A lone phenylalanine, set in a loop between a helix and an acidic strand, marks this site on an archaeal DUF2795 domain-containing protein. The binder is a helical miniprotein of 83 residues. Every structure and outcome here comes from prediction rather than measurement, so effects on binding are at best reasonable guesses.

Target: MTDDEAAPEAVYGVTFGPLKPALREHAYPVTKEELIEQYGGFELDHADGTDRLEAVLRRTDVATFREPQQVRDAILAVVGVDGTGNPVDPETVGRETGDWSRRSP

Starting binder: SYRRALFMAFRAISEYLRHGDSDMAEIAALIAQEIVREARRGGGSLSRQERRIFRIYLEWLARRARKYPKIRRIIEEMIRALR

Computed backbone of the complex, before any changes:
Amino acid sequence: MTDDEAAPEAVYGVTFGPLKPALREHAYPVTKEELIEQYGGFELDHADGTDRLEAVLRRTDVATFREPQQVRDAILAVVGVDGTGNPVDPETVGRETGDWSRRSP
Amino acid sequence: SYRRALFMAFRAISEYLRHGDSDMAEIAALIAQEIVREARRGGGSLSRQERRIFRIYLEWLARRARKYPKIRRIIEEMIRALR
């Protein structure tokens, strides 16, 4: 079975693509509005279709992110679904998705 | 703006690669390359941070295009142009 080209890694049904390395290499802390300004044009594929990051972030209540996994978790809380198609629990997301952090000097 | 046009072009490359349409992926890459060239001629059309973000996106695209040497080469030329 062909494996790596046809199935980009999805987390709770969300494919982050190039947004993952971009967020991991950004400087933190960062505001939601700065992320929208810089990365708002990135697109996210999820169970219900495709949305721009700007649209997804405007649906979260988090104003400032201290680490890239906080951005990931906020995105998953908006558009993520579990294996049965139900919305993800934010508490579960943080525990199960692991560490995205790449600390810079 | 060049920013929006580049996001759309990079997304198109990704989608054509995902669907195995390498001919259309190559066309999308050439279109993206022309947009990069025009932005460079515009002097300051892309900020330093925008160039960095686009280099990250292009590096990711290059990995997805590893089986397509011509497409990968076009992507690598854009990366160099955005330094």

That phenylalanine is the target's Phe42. At the outset, the binder's Phe7, Ile53 and Tyr57 rest against it, while Ile56 and Trp60 cover a neighbouring stretch from Gly17 to Ala22. Each design alters the binder and is compared with the parent sequence, the best one so far.

## Design 1: position 52

Tyrosine in place of Arg52, in helix 3, is a large predicted loss. The arginine forms a salt bridge with the target's Glu25 and hydrogen-bonds to its backbone. Tyrosine yields no reliable docking arrangement, which suggests that the charge pair helps locate the binder.

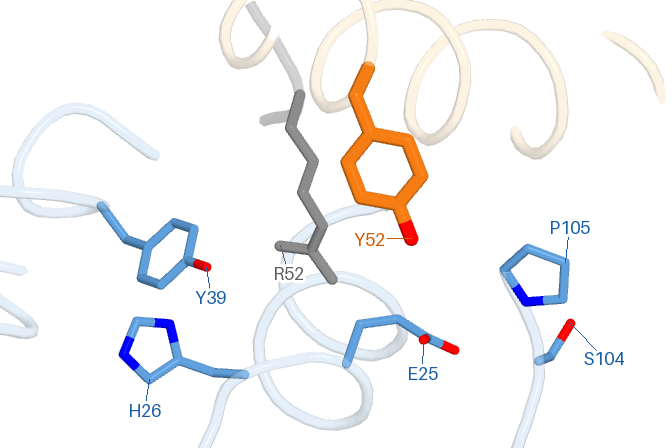
Tyrosine (orange) in place of Arg52 (gray), with target residues in blue, including Glu25, His26 and Tyr39. Dashes in these pictures mark polar contacts in a single prediction; the discussion ignores those that don't recur across predictions.

## Design 2: position 34

Glutamine in place of Glu34 leaves the score about level. Neither side chain at this helix 2 position keeps contact with the target. A new hydrogen bond from the binder's Arg64 to the target's Ala6 backbone brings no evident benefit.

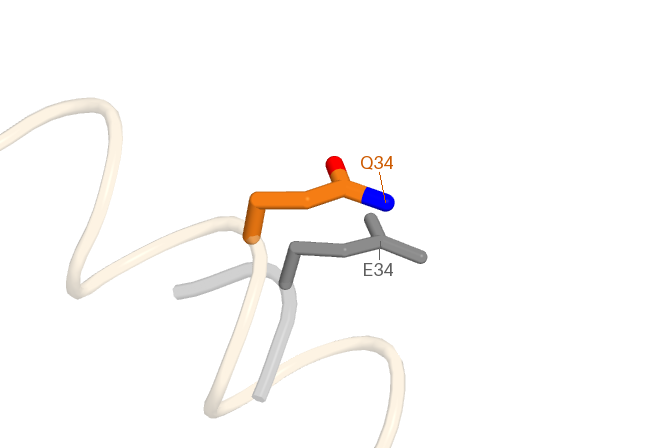
Glutamine in place of Glu34, with no target residue near enough to draw.

## Design 3: position 53

Methionine in place of Ile53, in helix 3, comes out ahead in the prediction and enters the parent sequence. Isoleucine packs against the target's Gln38, Tyr39 and Phe42; methionine keeps only the aromatic partners. Its flexible, unbranched chain may fit them better, though the contacts alone do not explain the gain.

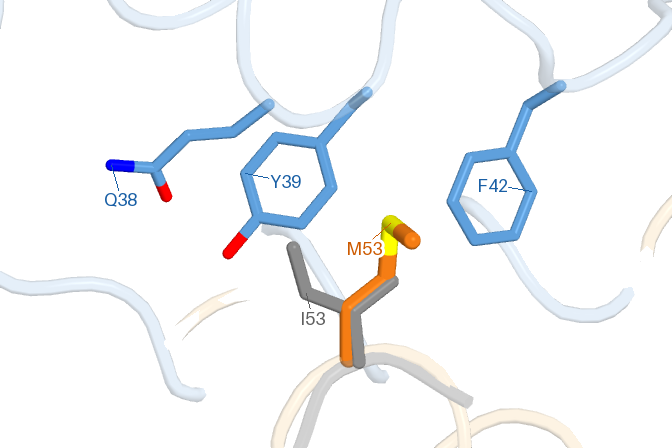
Methionine in place of Ile53, beside target Gln38, Tyr39 and Phe42.

## Design 4: position 11

Histidine in place of Arg11, in helix 1, is inferior by the score. Arginine forms salt bridges with Glu43 and Asp45 on the target's strand, whereas the shorter, mostly neutral histidine merely leans on Glu43. Losing the charge pairing probably costs it in this background.

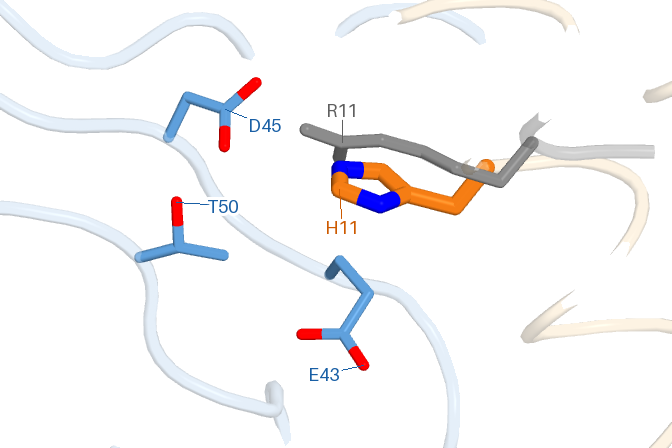
Histidine in place of Arg11, near target Glu43, Asp45 and Thr50.

## Design 5: position 50

Aspartate in place of Glu50 is predicted to strengthen binding and is carried forward. The glutamate, in helix 3, has no lasting contact, and aspartate only grazes the target's Gln38. The binder's Met53 now reaches Gln38 too, so the benefit may be indirect.

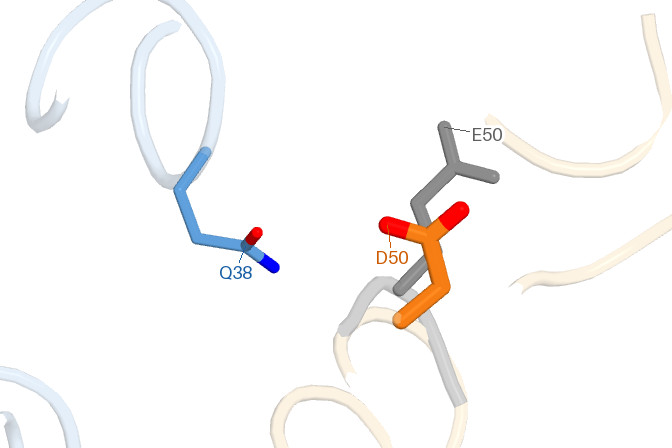
Aspartate in place of Glu50, near target Gln38.

## Design 6: positions 3, 52 and 53

With asparagine in place of both Arg3 and Arg52, and aspartate in place of Met53, the design falls far behind in the prediction. The binder docks differently. Asn3 trades hydrogen bonds to the target's Glu37 and Gln38 backbone for contacts at Pro21 and Glu25, and Asn52 loses the salt bridge. Asp53 leaves the aromatic patch, which should suit a charge poorly, and pairs with target Arg24.

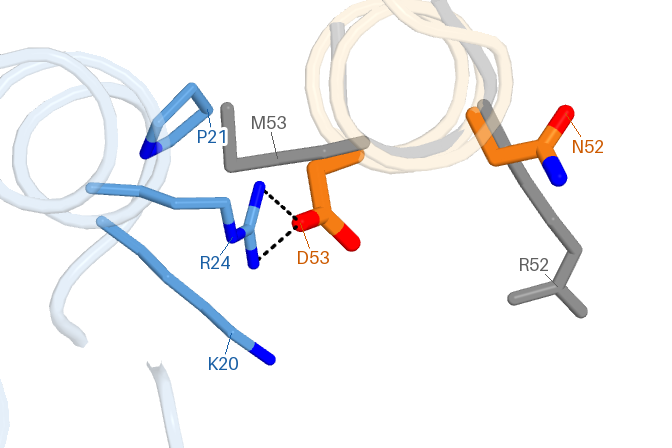
Aspartate in place of Met53 and asparagine in place of Arg52, with the old binder laid onto the new pose near target Lys20, Pro21 and Arg24.

## Design 7: positions 2, 11 and 53

Histidine in place of both Tyr2 and Arg11, with phenylalanine in place of Met53, gives a predicted gain, and all three join the parent sequence. Position 2 stays off the interface. His11 gives up the salt bridges but packs against the target's Glu43 and Asp45, now hydrogen-bonding to the latter. Phe53 keeps Tyr39 and Phe42 and exchanges Gln38 for Pro18 and Ala22.

Elsewhere, the binder's Arg18 and Trp60 gain contact with target Pro8, while Ile56 leaves Glu25. The broad ring at 53 is a plausible contributor, since His11 alone was a predicted loss, but the credit cannot be separated.

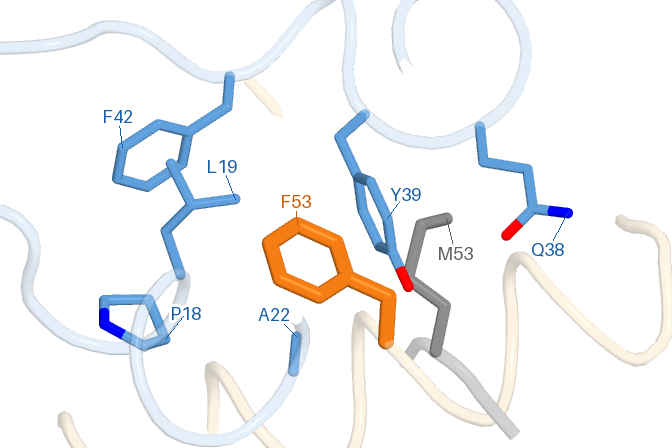
Phenylalanine in place of Met53, among target Pro18, Ala22, Tyr39 and Phe42.

## Design 8: position 66

Proline in place of Arg66 makes no real difference to the score. The arginine only brushes the target's Asp4, and proline makes no lasting contact. This binder loop apparently tolerates a stiffer backbone.

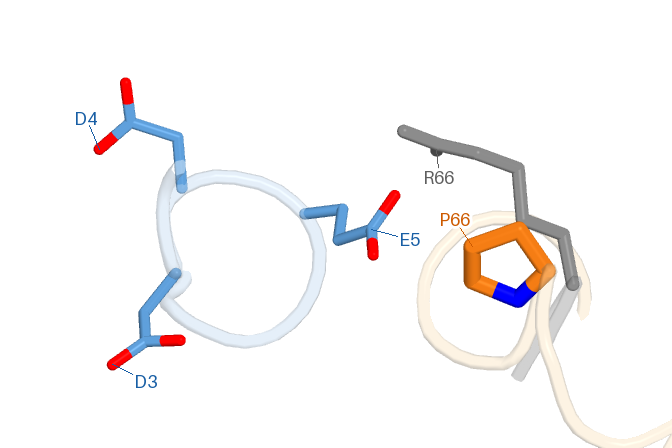
Proline in place of Arg66, near target Asp3, Asp4 and Glu5.

## Design 9: positions 17, 57 and 64

Methionine in place of Leu17, phenylalanine in place of Tyr57 and glutamate in place of Arg64 are together predicted to weaken binding greatly. Position 17 loses a faint contact with target Ala6, while Phe57 still meets Pro18 and Phe42. Glu64 loses the arginine's hydrogen bonds to the Glu5 and Ala6 backbone and its packing against Pro8. The binder's Arg52 salt bridge and Phe53 contact with Pro18 also disappear. Charge reversal beside an acidic segment is a likely, though unisolated, cause.

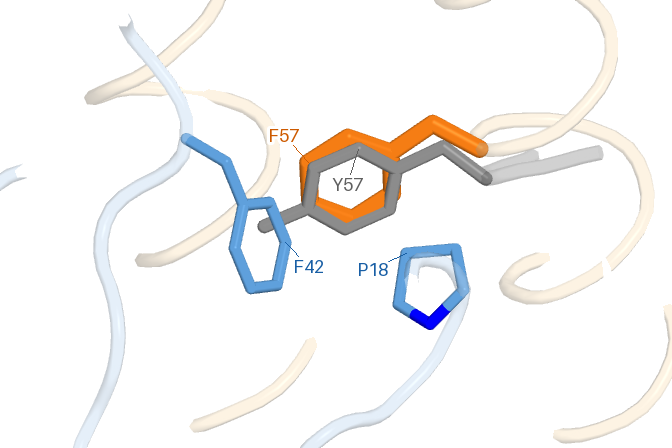
Phenylalanine in place of Tyr57, against target Pro18 and Phe42.

## Design 10: positions 7, 11 and 64

Arginine in place of Phe7, asparagine in place of His11 and aspartate in place of Arg64 make a design far inferior by the score. No trustworthy pose emerges. The changes remove the ring on the target's Gly41 and Phe42, the histidine on its strand and the arginine at its N-terminal loop; any of these could matter.

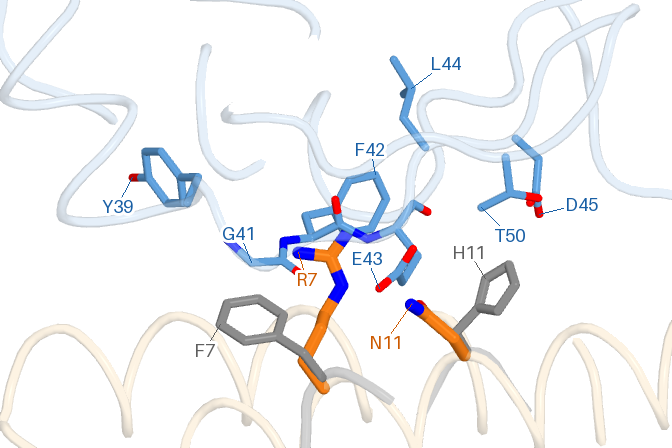
Arginine in place of Phe7 and asparagine in place of His11, laid onto the parent's pose near target Gly41, Phe42, Glu43 and Asp45.

## Design 11: position 60

Arginine in place of Trp60, in helix 3, brings a steep predicted loss. Tryptophan spreads over the target's Pro8, Gly17 and Pro18, and with arginine the docking becomes uncertain. Glycine and proline offer a shallow surface that probably suits a flat ring better than a flexible, charged chain.

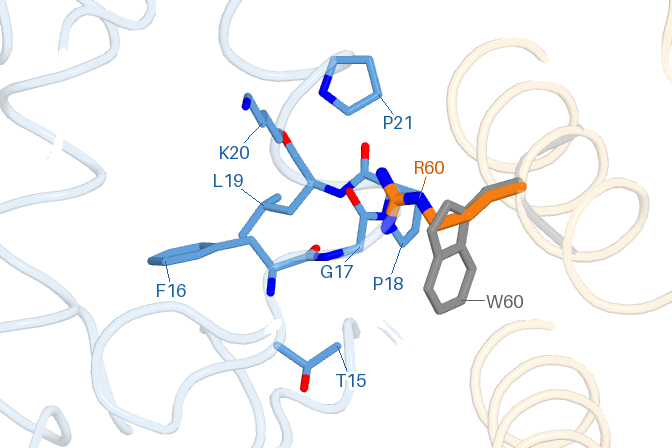
Arginine in place of Trp60, laid onto the parent's pose near target Gly17, Pro18 and Pro21.

## Design 12: position 53

Leucine in place of Phe53 comes out far behind in the prediction. It keeps the target's Tyr39 but loses Pro18, Ala22 and Phe42, and a new contact between the binder's Arg64 and target Ala6 does not compensate. Hydrophobicity alone seems insufficient: shape and reach appear to matter.

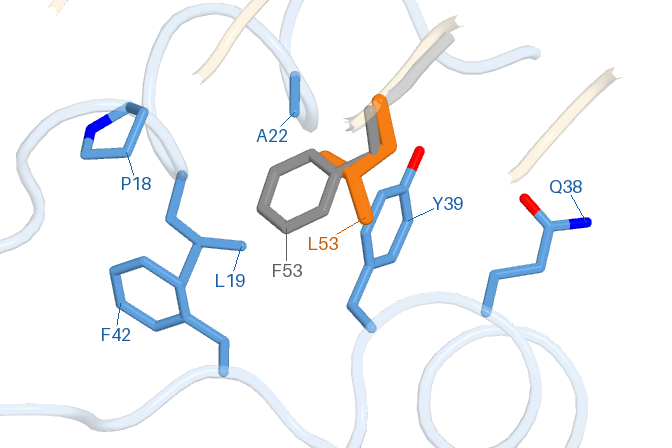
Leucine in place of Phe53, among target Pro18, Ala22, Tyr39 and Phe42.

## Design 13: position 7

With tyrosine in place of Phe7, in helix 1, predicted binding holds roughly steady. The ring still lies on the target's Gly41 and Phe42, and tyrosine adds a hydrogen bond to the Gln38 backbone. That bond may only repay the cost of shedding water.

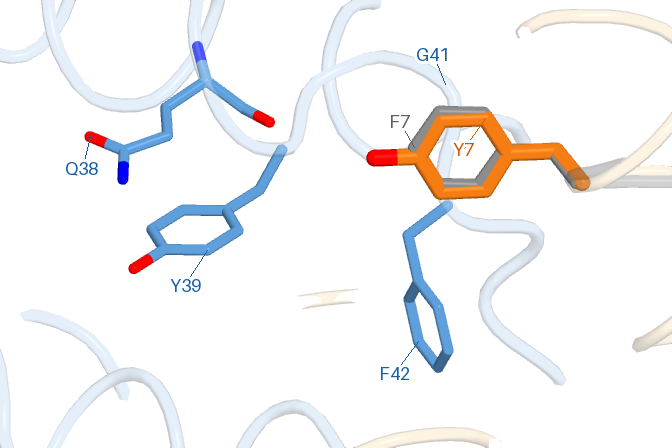
Tyrosine in place of Phe7, beside target Gln38, Gly41 and Phe42.

## Design 14: positions 53, 56 and 57

Arginine in place of both Phe53 and Ile56, plus serine in place of Tyr57, is predicted to weaken binding severely. The original residues jointly cover the target's Pro18, Pro21, Ala22, Tyr39 and Phe42. Their polar replacements give no dependable pose, presumably because the hydrophobic centre is gone.

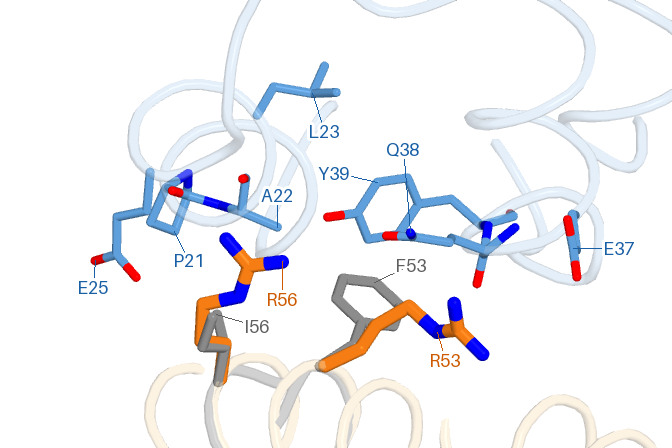
Arginine in place of Phe53 and Ile56, laid onto the parent's pose near target Pro21, Ala22 and Tyr39.

## Design 15: position 18

Glutamate in place of Arg18, in helix 1, scores about even with the parent sequence. Packing against target Pro8 gives way to a like charge near Asp45. Both effects seem minor, perhaps because water screens this edge.

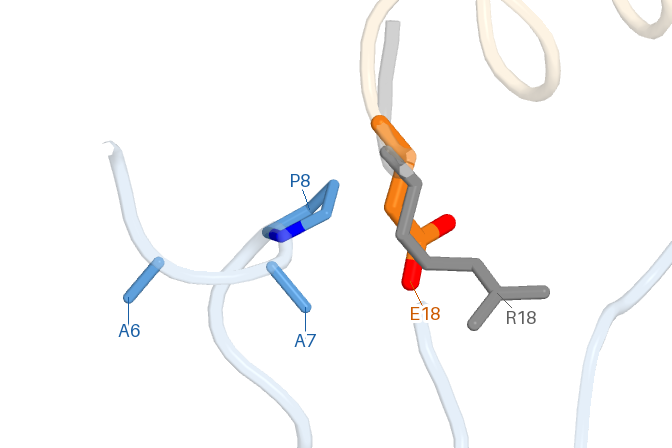
Glutamate in place of Arg18, near target Ala6, Ala7 and Pro8.

## Design 16: position 3

Valine in place of Arg3 leaves the prediction essentially unchanged. The hydrogen bonds from this helix 1 position to the target's Glu37 and Gln38 backbone vanish, so they appear dispensable.

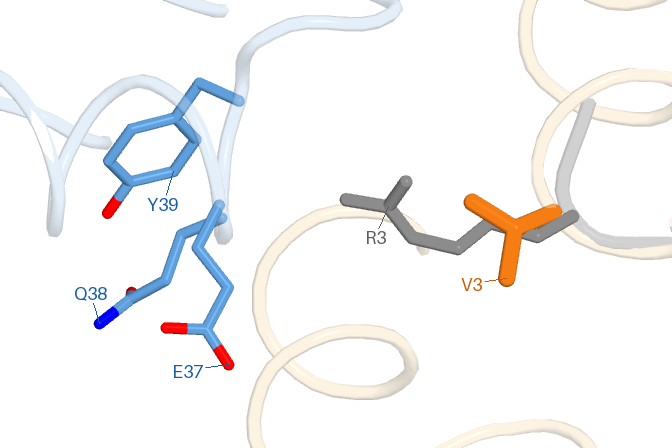
Valine in place of Arg3, near target Glu37, Gln38 and Tyr39.

## Design 17: position 66

Lysine in place of Arg66 is neutral by the score. A glancing contact with target Asp4 becomes packing and a salt bridge with Glu5. An exposed charge pair between loops may be worth little.

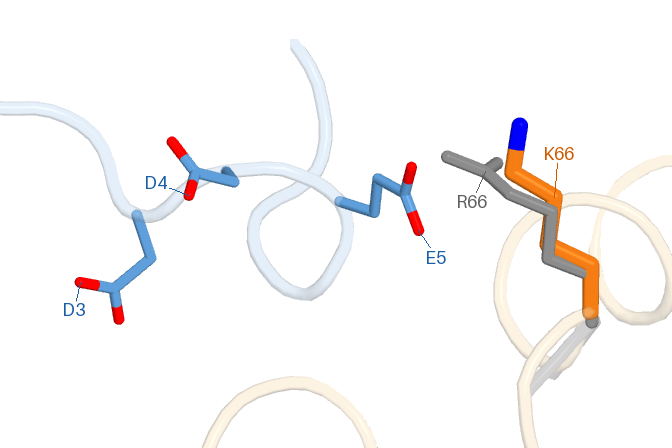
Lysine in place of Arg66, near target Asp3, Asp4 and Glu5.

## Design 18: position 63

Aspartate in place of Arg63 produces neither a clear predicted gain nor a loss. Neither side chain at this helix 3 position engages the target, which probably explains the tolerance of reversed charge.

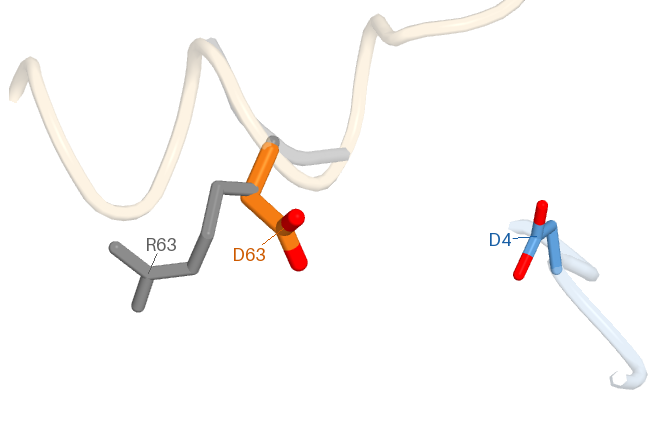
Aspartate in place of Arg63, near target Asp4.

## Design 19: positions 15, 57 and 64

Tyrosine in place of Glu15, glutamate in place of Tyr57 and leucine in place of Arg64 add up to a predicted loss. Tyr15 removes a like charge near target Asp45 but makes no lasting contact. Glu57 puts a charge against nonpolar Pro18 and Phe42, and Leu64 keeps Pro8 but loses the backbone hydrogen bonds. The binder's His11 gains target Thr50 and Arg18 pairs with Asp45, but Phe53 loses Pro18. No single change can be blamed.

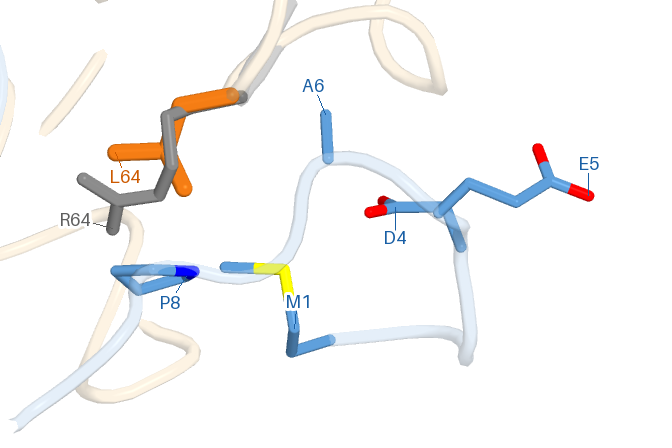
Leucine in place of Arg64, near target Glu5, Ala6 and Pro8.

## What the predictions favor

Design 7 is the best overall, far superior to the start by the score and with a confidently modelled interface. It carries His2, His11, Asp50 and Phe53.

Final binder: SHRRALFMAFHAISEYLRHGDSDMAEIAALIAQEIVREARRGGGSLSRQDRRFFRIYLEWLARRARKYPKIRRIIEEMIRALR

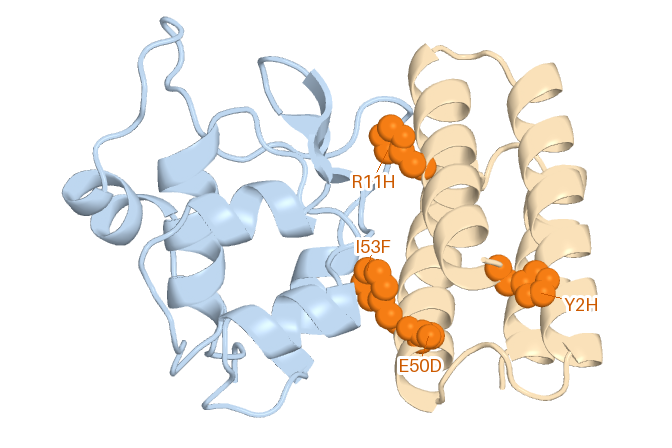
The final complex, with the target pale blue, the binder pale orange and side chains that differ from the start as orange spheres.

The predictions favor a nonpolar, largely aromatic face on helix 3. Binder Phe53 spans the target's Pro18, Ala22, Tyr39 and Phe42, and Trp60 covers Pro8, Gly17 and Pro18. Ile56 and Tyr57 complete this face, though neither is tested alone. On helix 1, either phenylalanine or tyrosine suits position 7.

Around that centre, they favor Arg52 opposite the target's Glu25 and, less certainly, Arg64 at its N-terminal loop. Position 11 appears to need a polar partner for Glu43 and Asp45, with histidine's fit depending on the background. Aspartate is preferred to glutamate at 50, while positions 3, 18, 34, 63 and 66 tolerate the changes tried.

The changes to avoid, by these predictions, are leucine at 53, tyrosine at 52, charges in the nonpolar face and probably acids at 64.